Engineer: The site on this BppU N-terminal domain-containing protein mixes lysine-rich loops with strands bearing aromatic side chains, so a binder must accommodate charge, nonpolar surface and polar backbone together.

The target is: MKPAKTKLTIFQGATFRKRFTWYSPGGTQPIDLTGCTARMQVRLEIDDPAVLLDLTTENGGITLGGVAGTVDLLVSDTDTSHISWDTGVFDLEIKFANGDVVRMVYGPVVVSPEVTRSA

The starting minibinder, 89 residues long, is: NLENYIRVKIVNVDGKYIFILRNEDGGLYRLYEIDKDRNIGLEFDDTEEEAEEAFEEVLKKYPDVKVKEGDFYDYEAVFDYIEELLAAQ

Predicted complex (target, then binder):
Amino acid sequence: MKPAKTKLTIFQGATFRKRFTWYSPGGTQPIDLTGCTARMQVRLEIDDPAVLLDLTTENGGITLGGVAGTVDLLVSDTDTSHISWDTGVFDLEIKFANGDVVRMVYGPVVVSPEVTRSA
Amino acid sequence: NLENYIRVKIVNVDGKYIFILRNEDGGLYRLYEIDKDRNIGLEFDDTEEEAEEAFEEVLKKYPDVKVKEGDFYDYEAVFDYIEELLAAQ
Repeated sequence: MKPAKTKLTIFQGATFRKRFTWYSPGGTQPIDLTGCTARMQVRLEIDDPAVLLDLTTENGGITLGGVAGTVDLLVSDTDTSHISWDTGVFDLEIKFANGDVVRMVYGPVVVSPEVTRSA
Repeated sequence: NLENYIRVKIVNVDGKYIFILRNEDGGLYRLYEIDKDRNIGLEFDDTEEEAEEAFEEVLKKYPDVKVKEGDFYDYEAVFDYIEELLAAQ
């Protein structure tokens, strides 16, 4: 299965939230994510060893909706305010209860800088 | 003729855009939906036939929607266009 491609835009200093819903063919049946875990990493480039963002179900950066098939990403406003890079690439992996790992989505990440700052 | 571009068909159903595009890596069409809050629904279709059938089912369910078509240089251009449409409504 090939991952879907999309673009994420993070506004520096604002809370970043994004929801994906994963459907089986036909578009009406969500894929049941009960018992799954997930991870999303952002890097400057695919081969860069440095991880710029690391969101997981375990660290609260990703919340899965079980039978609803939803994947919710969260980056706090504190964390987005400290982002020093302007572009990167991401991919998001789902690990199923049976141990299968699937790449769900990937693509570029763009950070829009904040002009108004609190300090 | 070796044009490498992404063909897209798009409909709007109650402010949600539903669209089908050919995968950038060639050979697979994908059905996407994106709503006014920018939530993205993803459907995996392994064949062009499966994606076309899923899109036709949407047209059967909503027979009065108008289909927009376009050709785009890459996926980023497609999503930028969808964002323009969402922002305009």

Analyst: All structures and outcomes here are computed, not measured. Each variant makes one replacement in the template, meaning the best design so far, and is compared with it.

Engineer: Is L to G at position 42 an improvement or a regression?

Analyst: A predicted regression. This position lies in the binder's fourth strand, which flexible glycine may loosen, but neither design has a reliable pose from which to read contacts.

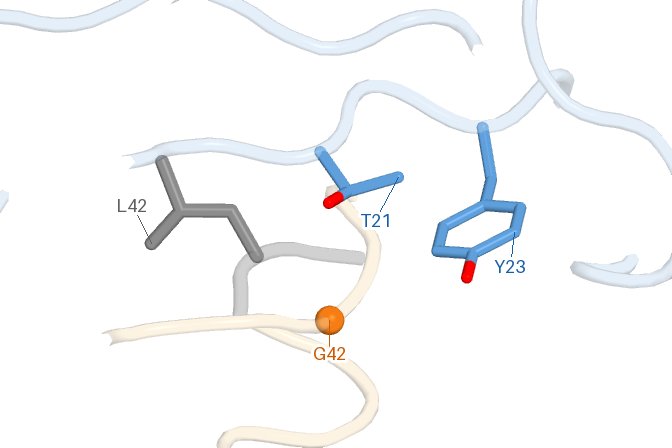
L to G at position 42 near target T21 and Y23, with the old binder overlaid on the new pose, the old side chain gray, the new residue orange and target residues blue. In every panel, a dashed line is a polar contact in that particular model; the text counts only contacts that most of the models share.

Engineer: Does E to W at position 24, in a loop, damage binding?

Analyst: It does; predicted binding suffers. A bulky ring replaces a negative charge, but the pose remains uncertain, and so does the cause.

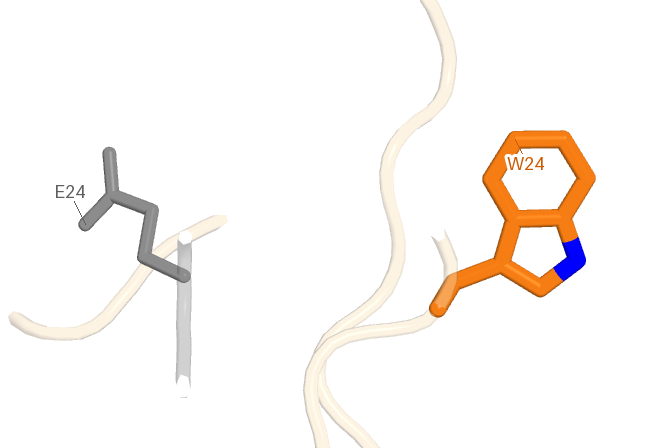
E to W at position 24, with the old binder overlaid on the new pose.

Engineer: What does N to D at position 39 do?

Analyst: It impairs modelled binding. The fourth strand gains a negative charge with little change in shape, and there are no trustworthy contacts to explain the loss.

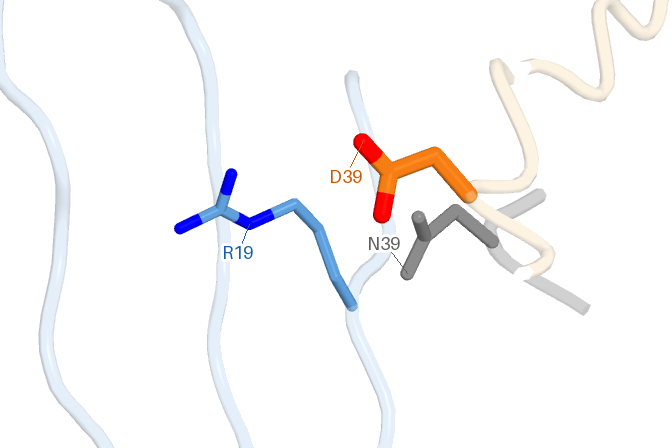
N to D at position 39, beside target R19.

Engineer: Where does L to S at position 28 stand against the template?

Analyst: Ahead in predicted binding, so it becomes the template. The binder now takes a credible pose, with S28 in its third strand grazing target K2. Removing leucine's bulk may let that target loop approach.

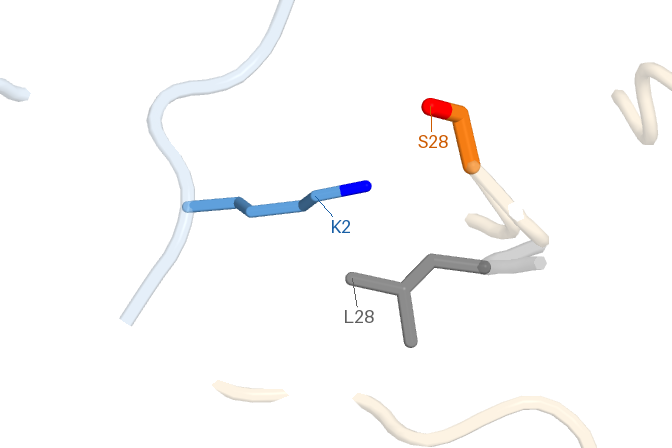
L to S at position 28 near target K2, with the old binder overlaid on the new pose.

Engineer: Is I to N at position 40 a step forward or back?

Analyst: A large step back in the predictions. In the fourth strand, I40 rests against target K18 and F20 and makes backbone hydrogen bonds with target R19 and T21. With asparagine, the pose becomes unreliable. Asparagine is a poor strand former and may undermine that pairing.

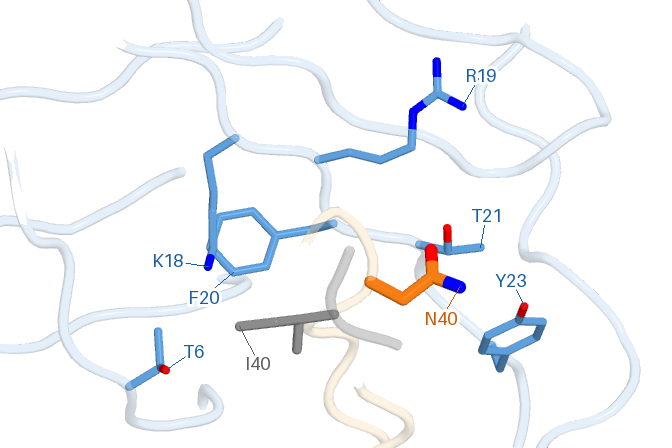
I to N at position 40, overlaid on the earlier pose near target K18, R19, F20 and T21.

Engineer: Assess whether D to Y at position 45 harms binding.

Analyst: It doesn't; predicted binding improves greatly, and this variant becomes the template. In the fourth strand, D45 touches target M1, whereas tyrosine lies against target P25 and hydrogen-bonds to the G26 backbone. Aromatic rings sit well on proline, which plausibly contributes.

Elsewhere, binder D25 gains a salt bridge with target K2, and binder F44 reaches target A4. Binder E43 and F44 lose hydrogen bonds to the target backbone at G27 and Y23, respectively.

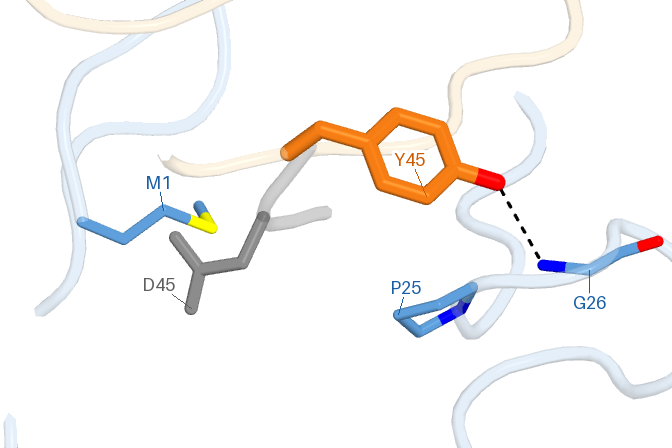
D to Y at position 45, with target M1, P25 and G26.

Engineer: Explain what T to D at position 47 does.

Analyst: It leaves computed binding unchanged, and the template stays. Neither residue keeps a lasting contact with the target from this loop.

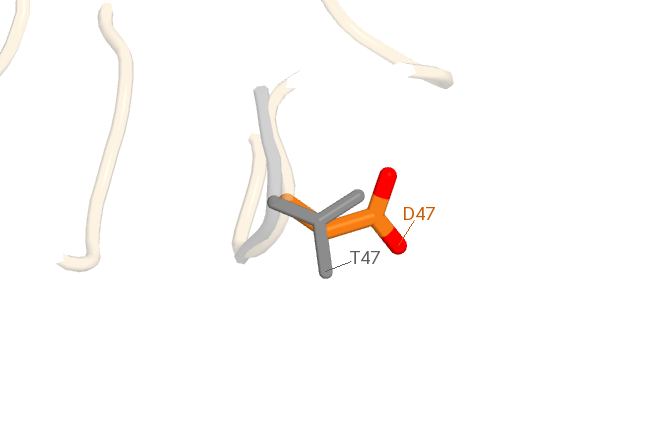
T to D at position 47, with no target residue close enough to show.

Engineer: Where does E to A at position 43 rank?

Analyst: Behind the template, by prediction. Glutamate in the fourth strand rests on target G27, while alanine only brushes target Y23, S24 and G27. Binder Y45 shifts its hydrogen bond from the target backbone at G26 to P25, and binder R30 gains one at target P3. Looser packing may explain the loss, though the contacts are mixed.

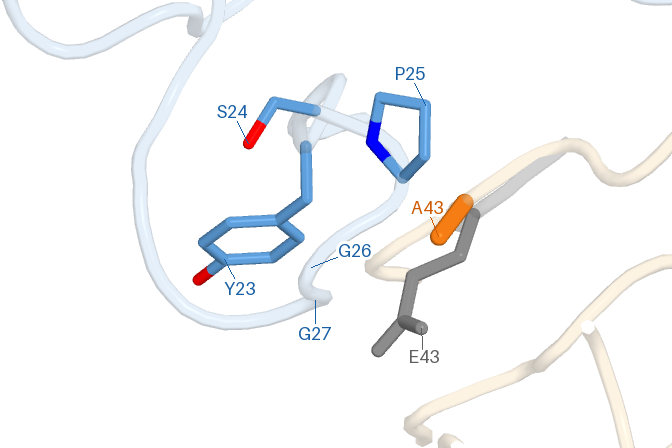
E to A at position 43, with target Y23 through G27.

Engineer: Is R to T at position 30 an improvement or a regression?

Analyst: A predicted improvement, and it is carried forward. In the third strand, arginine touches target K2 and A4 and hydrogen-bonds to the K2 backbone. Threonine keeps only A4. Binder Y32 now also meets A4, while binder D25 loses its salt bridge with K2. A compact, strand-favoring residue may allow a closer fit that outweighs the lost polar contacts.

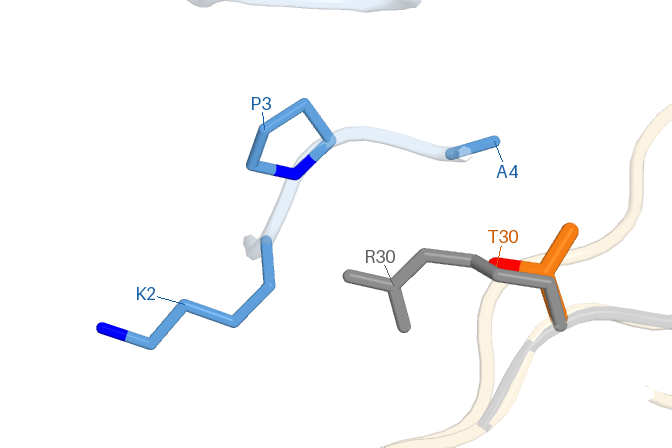
R to T at position 30, with target K2, P3 and A4.

Engineer: Does Y to R at position 75 damage binding?

Analyst: It doesn't; modelled binding is stable, and the template keeps tyrosine. In the second helix, Y75 leans on target K5, whereas arginine hydrogen-bonds to its backbone. Binder F79 loses contact with target K5 and T6, and binder D80 loses its salt bridge with target K7. The new bond may offset those losses.

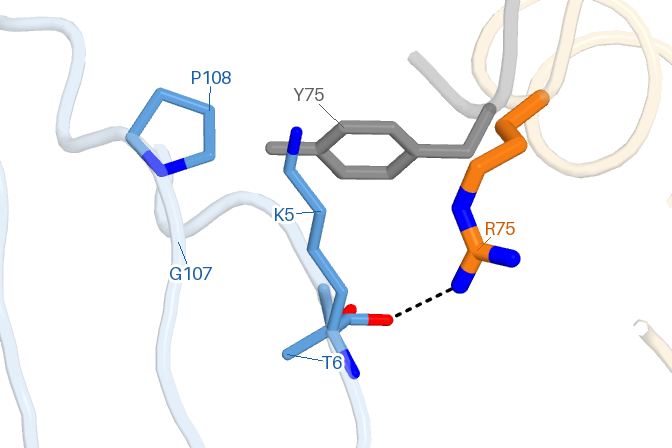
Y to R at position 75, with target K5, T6, G107 and P108.

Engineer: What does E to W at position 24 do in the current template?

Analyst: It leaves predicted binding about the same and is not kept. Glutamate lies against target K5 and forms a salt bridge with it, while tryptophan merely skims target Y106, so the bridge seems dispensable. The same replacement sets the starting design back, a sign that its effect depends on the surrounding sequence.

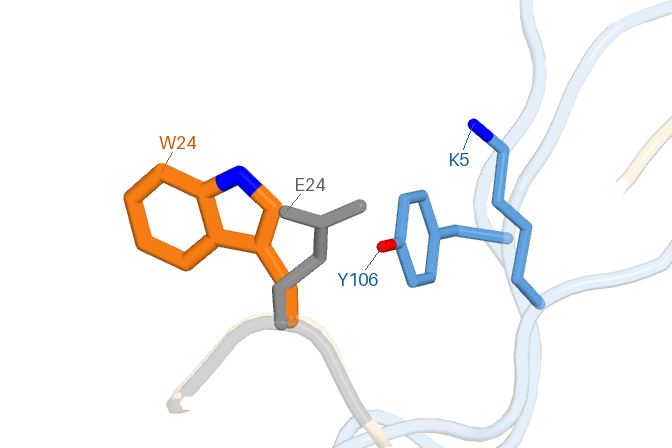
E to W at position 24, with target K5 and Y106.

Engineer: Where does E to D at position 76 stand?

Analyst: Level with the template in computed binding, so glutamate stays. From the second helix, E76 packs against target K7 and pairs with its charge. The shorter aspartate only just reaches target K7 and P108, suggesting that this salt bridge adds little.

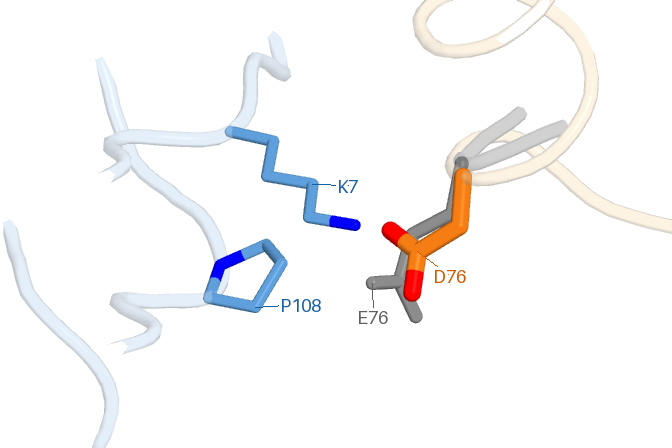
E to D at position 76, with target K7 and P108.

Engineer: Is S to G at position 28 a gain or a loss?

Analyst: Neither; it is predicted to perform on par, and serine stays. Glycine gives up serine's contact with target K2, while binder N23 gains a hydrogen bond to the K2 backbone. This fits the idea that small size matters more here than the hydroxyl.

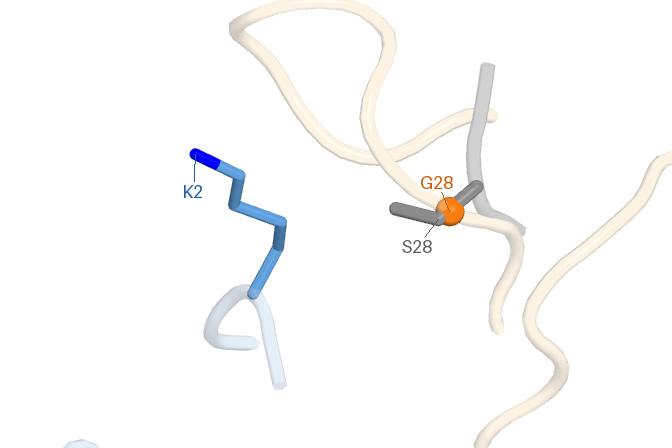
S to G at position 28, beside target K2.

Engineer: Assess whether I to T at position 40 damages binding.

Analyst: It doesn't; expected binding holds, and the template is unchanged. Threonine preserves the backbone pairing with target R19 and T21 and the contact with F20, and hydrogen-bonds to K18 where isoleucine packs against it. Both residues branch at the beta carbon, which favors strands. Asparagine's problem is therefore more likely shape than polarity alone.

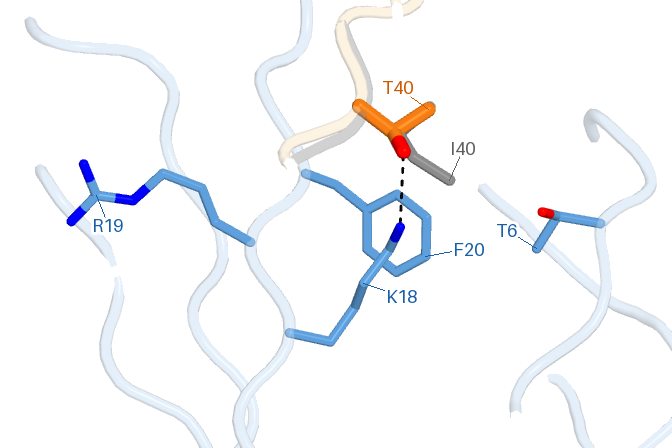
I to T at position 40, with target T6, K18, R19 and F20.

Engineer: Explain what E to R at position 24 does.

Analyst: It leaves modelled binding unchanged and is not adopted. Arginine loses the salt bridge with target K5 and finds no steady partner. New contacts may compensate: the backbone of binder G27 hydrogen-bonds to target K2, binder Y29 rests on that lysine, and binder E43 hydrogen-bonds to the target G26 backbone.

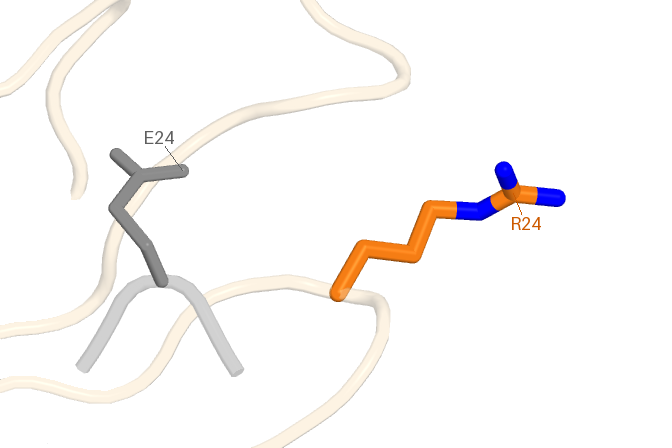
E to R at position 24, with the old binder overlaid on the new pose.

Engineer: Where does F to R at position 44 stand against the template?

Analyst: Behind it in predicted binding. From the fourth strand, phenylalanine nestles among target M1, P3, A4, W22 and M104. Arginine keeps only M1 and adds a hydrogen bond to the target K2 backbone. Binder E43 gains contact with target Y23, but binder Y32 loses target A4. A charged group probably suits this nonpolar cluster poorly.

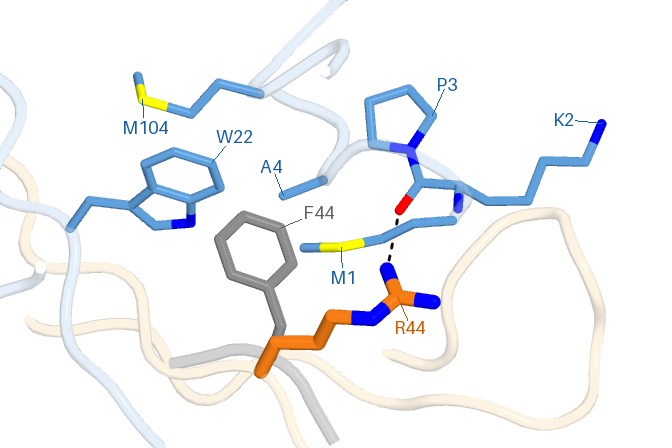
F to R at position 44, with target M1, K2, P3, A4, W22 and M104.

Engineer: Which design is best overall?

Analyst: The one combining L to S at position 28, R to T at position 30 and D to Y at position 45. Its predicted binding is far better than the starting design's, and its interface is modelled with confidence.

Its sequence is: NLENYIRVKIVNVDGKYIFILRNEDGGSYTLYEIDKDRNIGLEFYDTEEEAEEAFEEVLKKYPDVKVKEGDFYDYEAVFDYIEELLAAQ

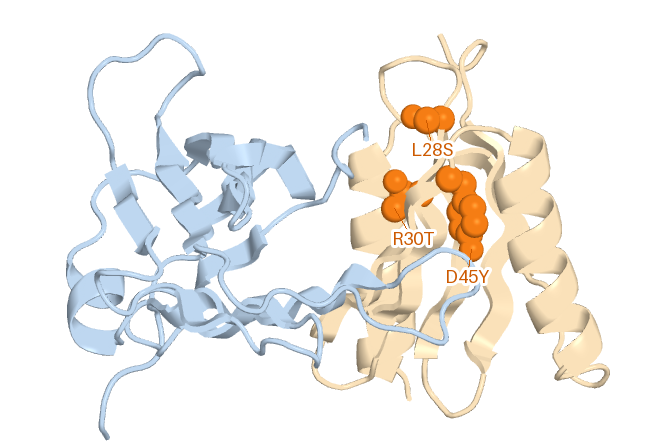
The final complex, with the target pale blue, the binder pale orange and side chains that differ from the start as orange spheres.

Engineer: What does this target want from a binder?

Analyst: The predictions favor a strand that pairs with the target backbone at R19, T21 and Y23 through binder positions 40 and 42. Along it, they favor beta-branched isoleucine or threonine at 40, glutamate over alanine at 43, phenylalanine at 44 for the nonpolar cluster, and tyrosine at 45 against target P25. Facing target K2 and A4, they prefer a small residue at 28 and compact threonine at 30.

Binder positions 24, 75 and 76 meet target K5 and K7, but tolerate the single replacements tried in the final design. The predictions argue against asparagine at 40 above all, and against arginine at 44. They also disfavor glycine at 42 and aspartate at 39, though that evidence comes from designs with uncertain poses.